Designing a minibinder against a YCII-related domain-containing protein

A tryptophan, set in a loop close to a phenylalanine-bearing strand, is the most distinctive residue of the binding site on our target, a YCII-related domain-containing protein. The site also takes in other strands and loops, and a helix that mixes charged, polar and nonpolar side chains.

Here is the target: MTRYLISFNDGAMDHIARAELGDVAEATHAVAQEAMDAGVWVFGAGLERQRASVVATDGVVTDGPYPETKEVIGGFAVVEVATREEALAWAARIAAACRCAQEVREVLPDAVQDEMFRRAGRNR

And here is the starting design, a helical minibinder of 94 residues: SEEEDVQKLIEKVERIADSFVRSLVRKAVERLEEAGDFSPEDIEREKREIRSLVRSHAGYMLGKIRGIRLSEEEFERVKERMLRAFREAVRRYL

Here is the predicted structure of the unmutated complex.
Amino acid sequence: MTRYLISFNDGAMDHIARAELGDVAEATHAVAQEAMDAGVWVFGAGLERQRASVVATDGVVTDGPYPETKEVIGGFAVVEVATREEALAWAARIAAACRCAQEVREVLPDAVQDEMFRRAGRNR
Amino acid sequence: SEEEDVQKLIEKVERIADSFVRSLVRKAVERLEEAGDFSPEDIEREKREIRSLVRSHAGYMLGKIRGIRLSEEEFERVKERMLRAFREAVRRYL
Repeated sequence: MTRYLISFNDGAMDHIARAELGDVAEATHAVAQEAMDAGVWVFGAGLERQRASVVATDGVVTDGPYPETKEVIGGFAVVEVATREEALAWAARIAAACRCAQEVREVLPDAVQDEMFRRAGRNR
Repeated sequence: SEEEDVQKLIEKVERIADSFVRSLVRKAVERLEEAGDFSPEDIEREKREIRSLVRSHAGYMLGKIRGIRLSEEEFERVKERMLRAFREAVRRYL
């Protein structure tokens, strides 16, 4: 089983008409609930786009995003599935529901971190 | 109207919150029943998992709603109603 990050960029949903917002909310919820029912949903969240900060290696904090940033993540879901093909299938359903493209990235395994969470008890 | 659209969204997310929590509780009960022999600790574990999933899903829905073009006032109103609906559903079913 491998975890995949499925994300969309900030602003990608701006084209959605206000009259359709309820339908989009329902469709995106339905896909998320199906993923939860199938046992593949790990975590998902939206990101506050207007509160980004940049913390330098010396700890100095400035307002973000970086001035040259072209794409900012607006929200994401993490799914755990057996194959990339399955992850892409979930992403396609999410893209249709959200009416915006979804980027899919494999989350690298971390056996040490996974073992630590297993010992501390799972938090799903 | 624009206000009518926001109100329809609010009503939809309120129904989603209630249905979601109810579904999680029903499934937790099914898991405990299938196990047959469960402790108070098993019940508390299920409750913690439900609360965690509610927080995660509420955050995910806020991200989708934030991605929609709403004024700051409209967003805060939808956010407040949605979070209240999740809290009320947790109190009702958990």

However plausible they seem, all structures and binding effects here are computed, not measured. Each round makes one substitution in the template, meaning the best design so far.

Binder Ser52, in the second helix, has no lasting contact with the target. What happens to binding if we change serine 52 to arginine?

Result: Predicted binding gets weaker, and Ser52 stays. The variant cannot be placed on the target with confidence, so there are no contacts to explain the loss.

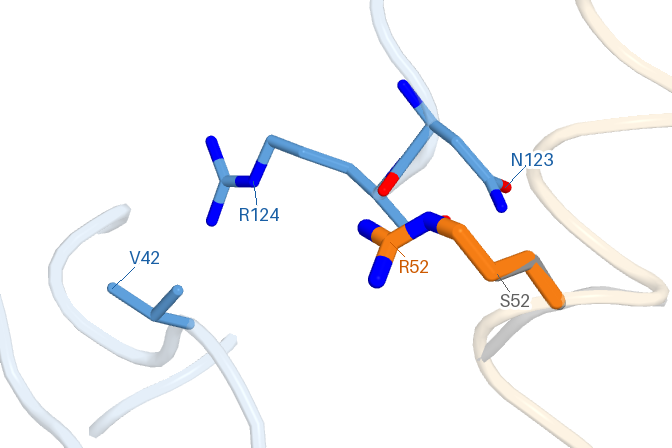
Serine 52 to arginine, laid onto the template's pose, with the old side chain in gray, the new one in orange, and target Val42, Asn123 and Arg124 in blue. Each close-up shows one of several predicted models, with close polar atoms joined by dashes; a bond that most other predictions lack is treated as absent in the text.

Binder Ile68, in the loop after the second helix, rests against target Leu21. What consequence does changing isoleucine 68 to threonine have?

Result: Modelled binding becomes weaker, so the template stands. No reliable pose emerges, but a smaller, more polar side chain would presumably cover the leucine less well.

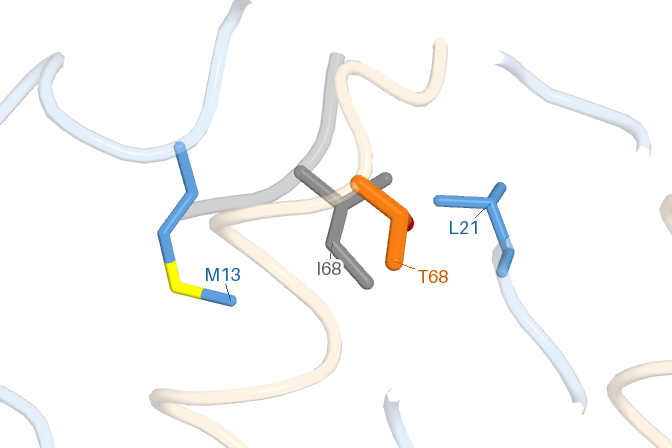
Isoleucine 68 to threonine, laid onto the template's pose, with target Met13 and Leu21.

In the binder's first helix, Lys12 lies against target Gly22 and Glu26, forming a salt bridge with the latter. What would you expect from lysine 12 to serine?

Result: Probably stronger binding, and this becomes the template. Ser12 touches the same residues and hydrogen-bonds to Glu26, which now pairs with binder Arg15. Binder Tyr60 and Met61 also reach target Thr28 and Ala25, respectively. A short side chain may let the helices settle closer together.

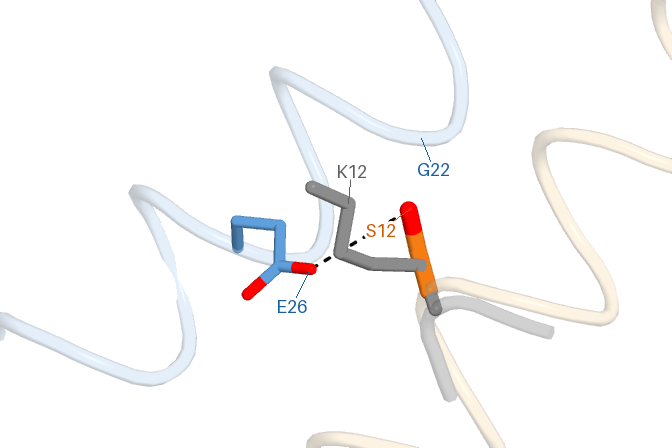
Lysine 12 to serine, with target Gly22 and Glu26.

Binder Glu2, at the start of the first helix, touches target Arg18 and makes a backbone hydrogen bond to it. Is glutamate 2 to aspartate enhancing, neutral or detrimental for affinity?

Result: About neutral in the prediction, so Glu2 stays. Asp2 keeps those contacts and adds a salt bridge to Arg18, while binder Met61 meets target His29. An ion pair at a helix end may be too exposed to water to add much.

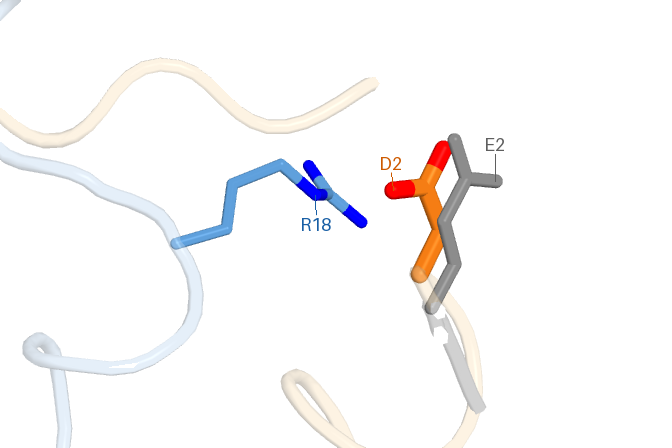
Glutamate 2 to aspartate, with target Arg18.

Binder Arg15, in the first helix, has that salt bridge to target Glu26. What happens if we go with arginine 15 to proline?

Result: Predicted binding gets much weaker, and we keep arginine. No dependable pose is found. Proline lacks the backbone hydrogen that a helix needs, so the likely trouble is distortion of the helix, more than the missing charge.

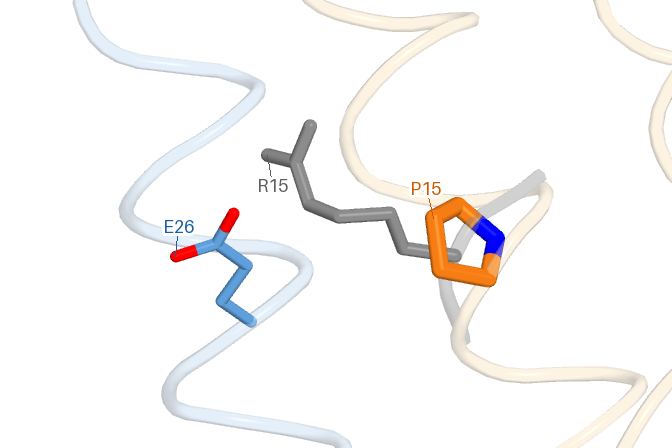
Arginine 15 to proline, with target Glu26.

Next door, binder Ile16 sits against target Ala25, Glu26 and His29. What consequence does isoleucine 16 to leucine have for binding?

Result: Computed binding becomes weaker, and Ile16 stays. Leucine touches the same residues, and binder Tyr60 and Arg66 gain target Ala77 and Arg49, respectively, but binder Ser12 loses its packing against target Gly22 and Glu26. Moving the side chain's branch point seems to disturb the fit a turn away.

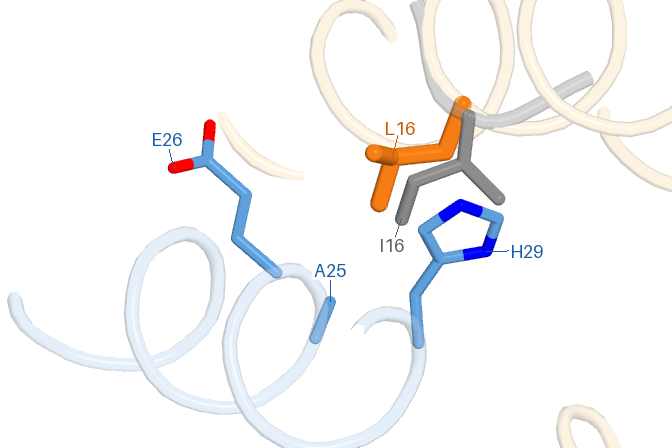
Isoleucine 16 to leucine, with target Ala25, Glu26 and His29.

A turn further along, binder Phe20 leans on target His29 and Met36. What would you expect phenylalanine 20 to asparagine to do, if anything?

Result: It is predicted to strengthen binding greatly, and it enters the template. Asn20 hydrogen-bonds to target Gln33. Binder Ser23 now packs against that glutamine, binder Leu24 meets target Met36, and binder Ser56 hydrogen-bonds to target Trp41. In exchange, binder Lys27 loses its salt bridge to target Asp37, and binder Tyr60 leaves target Thr28 and Ala45. A compact amide probably suits the glutamine and allows a seating that the bulky ring prevented.

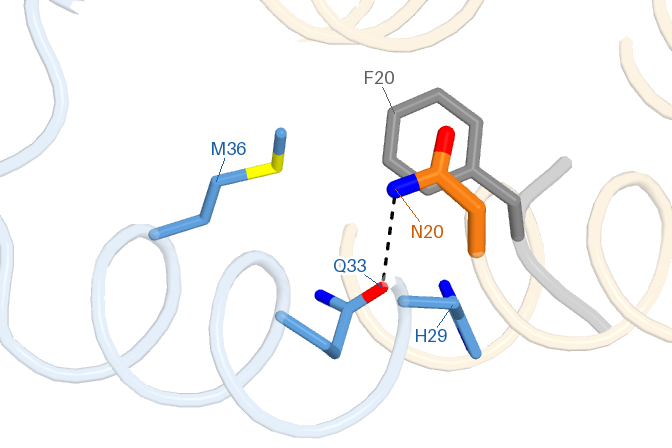
Phenylalanine 20 to asparagine, with target His29, Gln33 and Met36.

Return to binder Ile16, still against target Ala25, Glu26 and His29. How would you classify isoleucine 16 to arginine: enhancing, neutral or detrimental?

Result: Strongly detrimental to predicted affinity, so the template holds. Arg16 touches target Glu26, His29 and Ala30 and forms a salt bridge with Glu26, but leaves Ala25. Binder Ser12 and Ser23 lose packing on target Glu26 and Gln33, respectively, although Ser12 gains hydrogen bonds to the target backbone and binder Leu9 reaches target Gly22. The new polar contacts apparently cannot replace isoleucine's close nonpolar fit.

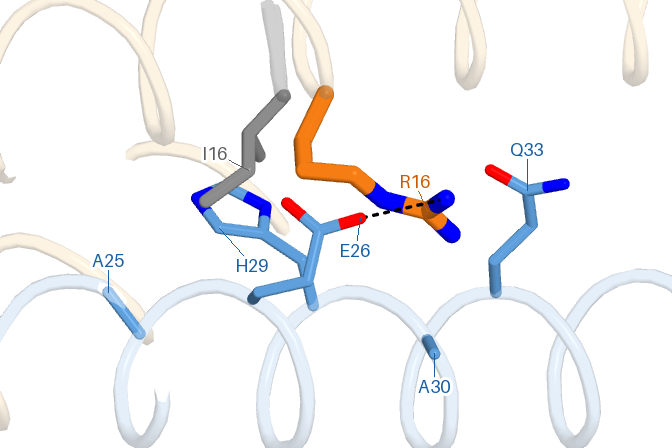
Isoleucine 16 to arginine, with target Ala25, Glu26, His29, Ala30 and Gln33.

From the second helix, binder Tyr60 nestles among target Trp41, Gly44, Phe76 and Ala77. What happens if we change tyrosine 60 to arginine?

Result: Modelled binding gets far weaker, and tyrosine stays. The variant has no trustworthy pose. Burying a charge among these nonpolar residues would likely be costly.

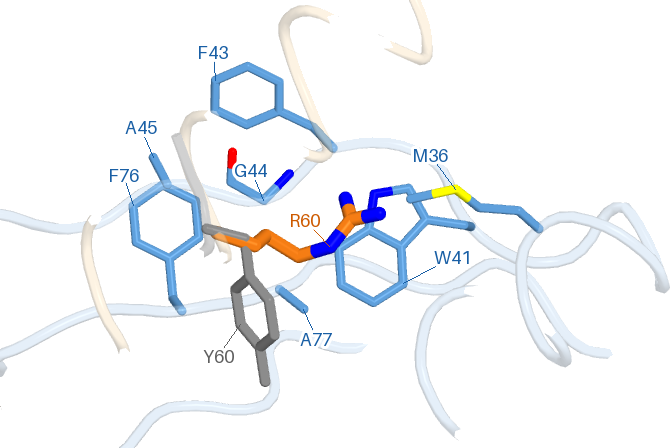
Tyrosine 60 to arginine, laid onto the template's pose, with target residues including Trp41, Gly44, Phe76 and Ala77.

Binder Gly67, ending the second helix, only grazes target Met13, Asp14 and Arg49. What consequence does glycine 67 to serine have?

Result: Essentially none for predicted binding, and Gly67 remains. Serine brushes target Phe8, Asp10, Gly11, Met13, Asp14 and Gly74, perhaps too lightly to matter.

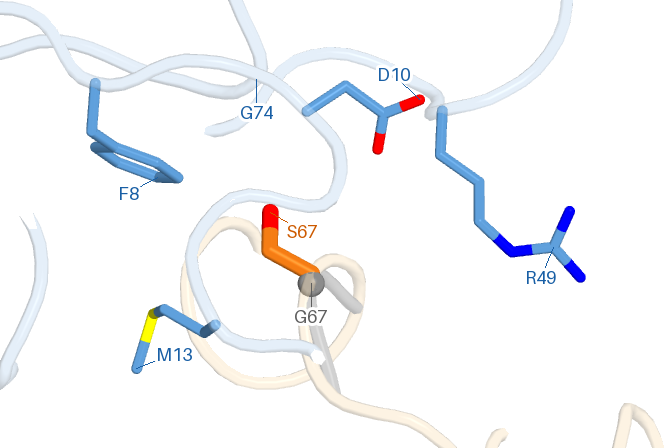
Glycine 67 to serine, with target Phe8, Asp10, Met13, Arg49 and Gly74.

Consider binder Tyr60 again, among target Trp41, Gly44, Phe76 and Ala77. What would you expect from tyrosine 60 to methionine?

Result: Much weaker binding is predicted, so the template is unchanged. Met60 retains only Trp41. Binder Ser12 also loses its hydrogen bond to target Glu26, and binder Met61 its contact with target Ala25. Being nonpolar seems insufficient here, and the failure of both flexible replacements suggests a need for the broad, rigid ring.

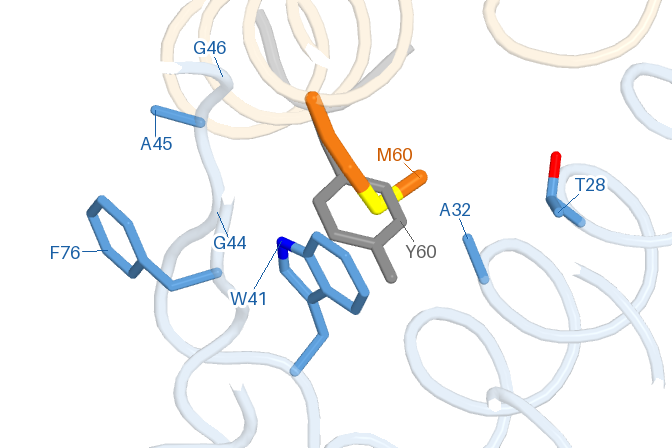
Tyrosine 60 to methionine, with target residues including Ala32, Trp41, Gly44 and Phe76.

Back in the first helix, binder Asn20 hydrogen-bonds to target Gln33. Is asparagine 20 to proline enhancing, neutral or detrimental?

Result: Detrimental to computed affinity, and Asn20 stays. Pro20 touches target His29 and Met36, as phenylalanine did, without the bond to Gln33. Binder Lys27 gains a hydrogen bond to the backbone of target Asp37, but binder Ile16 and Ser23 lose packing on target Ala25 and Gln33, and binder Arg69 loses a salt bridge to target Asp14. The missing amide and strain in the helix may both contribute.

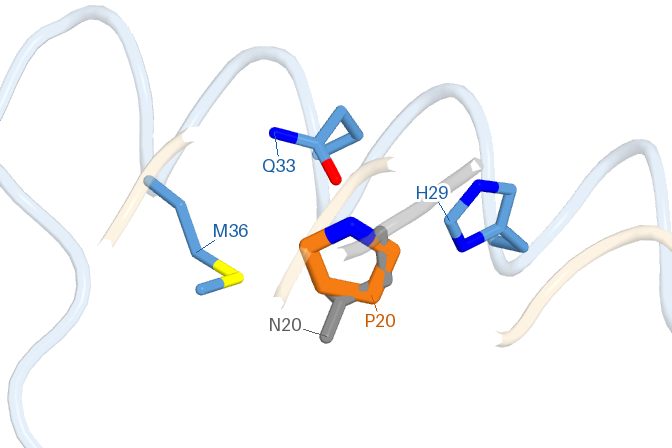
Asparagine 20 to proline, with target His29, Gln33 and Met36.

In the current template, the binder's loop residue Ile68 contacts target Met13 and Leu21. What happens if we go with isoleucine 68 to phenylalanine?

Result: Predicted binding improves, and we carry this forward. Phe68 keeps those partners and extends to target Val24 and Ala25, while binder Tyr60 gains target Ala32. Binder Arg69 gives up its salt bridge to target Asp14 and its backbone hydrogen bond to target Arg18. The progression from threonine through isoleucine to phenylalanine suggests that this patch rewards fuller nonpolar coverage.

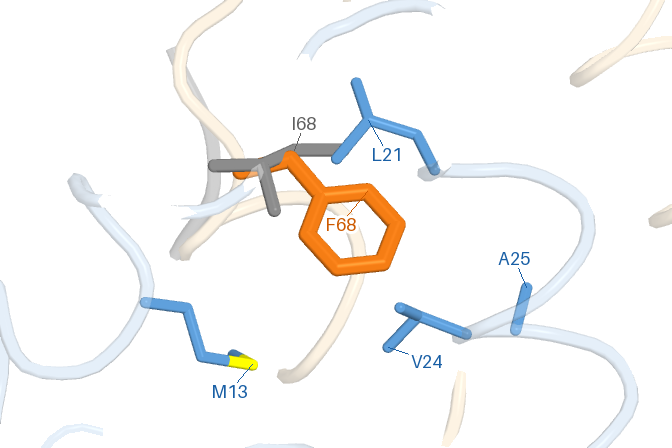
Isoleucine 68 to phenylalanine, with target Met13, Leu21, Val24 and Ala25.

Binder Ser23, in the first helix, lies against target Gln33. What consequence does serine 23 to leucine have?

Result: Modelled binding is about the same, and serine stays. Leu23 also touches Gln33, while binder Tyr60 and Arg69 lose packing on target Ala32 and Asp14, respectively. The added bulk finds no new partner, which may be why it brings no benefit.

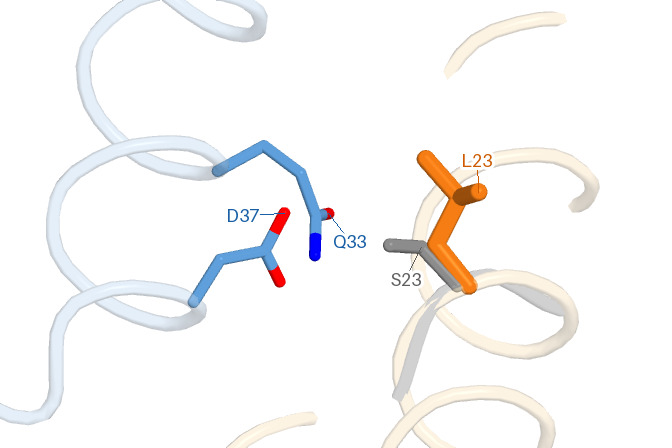
Serine 23 to leucine, with target Gln33 and Asp37.

Binder Arg15 still forms its salt bridge with target Glu26. What would you expect arginine 15 to leucine to do?

Result: Probably nothing, as predicted binding is roughly level, and Arg15 is kept. Leucine makes no persistent contact with the target, so the salt bridge looks dispensable. Because leucine suits a helix, this supports the idea that proline's harm comes through the backbone.

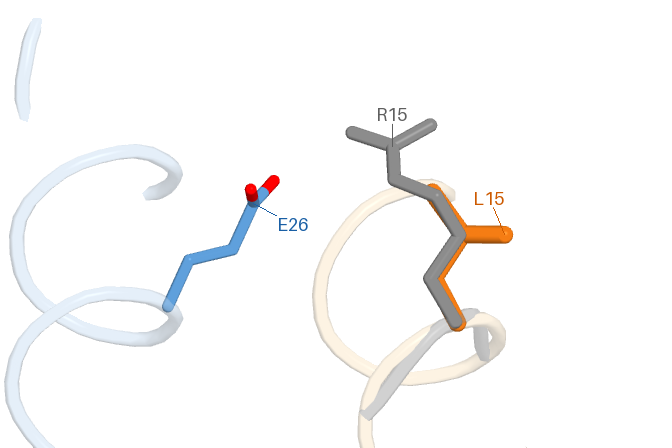
Arginine 15 to leucine, with target Glu26.

Binder Met61, in the second helix, fits against target Ala25, Thr28 and His29. How would you classify methionine 61 to tyrosine: enhancing, neutral or detrimental?

Result: Detrimental in the prediction, so methionine stays. Tyr61 keeps those neighbours and hydrogen-bonds to the backbone of Ala25 and His29, yet binder His57 and Tyr60 lose packing on target His29 and Ala32, respectively. The rigid ring may crowd a space to which methionine can adapt.

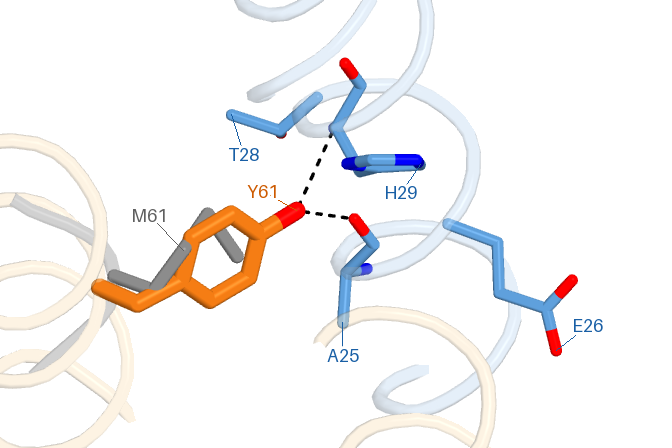
Methionine 61 to tyrosine, with target Ala25, Glu26, Thr28 and His29.

The best design of the series combines lysine 12 to serine, phenylalanine 20 to asparagine and isoleucine 68 to phenylalanine. It ranks far above the start in predicted binding, and its interface is modelled with confidence.

Its sequence is: SEEEDVQKLIESVERIADSNVRSLVRKAVERLEEAGDFSPEDIEREKREIRSLVRSHAGYMLGKIRGFRLSEEEFERVKERMLRAFREAVRRYL

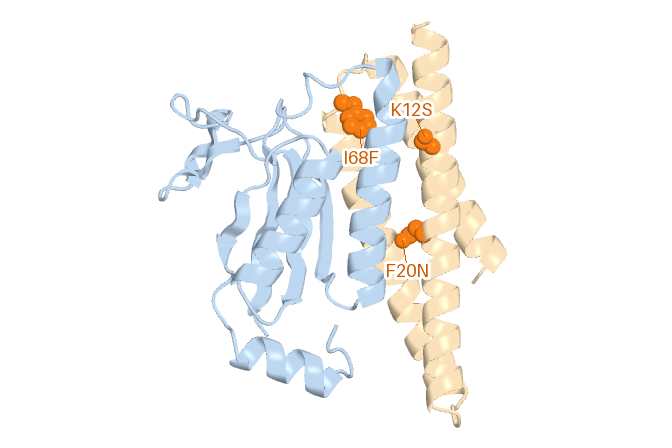
The whole final complex, with the target in pale blue, the binder in pale orange, and the side chains that differ from the start as orange spheres.

So what does this target want from a binder? The predictions favor an aromatic ring at binder position 60, where tyrosine meets target Trp41 and Phe76, and another at 68, where phenylalanine covers the patch around target Leu21. Along the target's helix, they favor a close match in size and shape: a small serine at binder position 12, isoleucine at 16, a flexible methionine at 61, and asparagine at 20 to hydrogen-bond with target Gln33. Binder positions 2, 23 and 67 tolerate the substitutions tried, and position 15 can do without its charge.

The predictions argue against proline within the binder's first helix, arginine at 16, 52 or 60, smaller side chains at 60 or 68, and bulky rings at 20 or 61. Even leucine for isoleucine at 16 carries a modelled cost. Above all, they favor preserving the fit of the whole interface over adding a salt bridge or hydrogen bond that disturbs the packing nearby.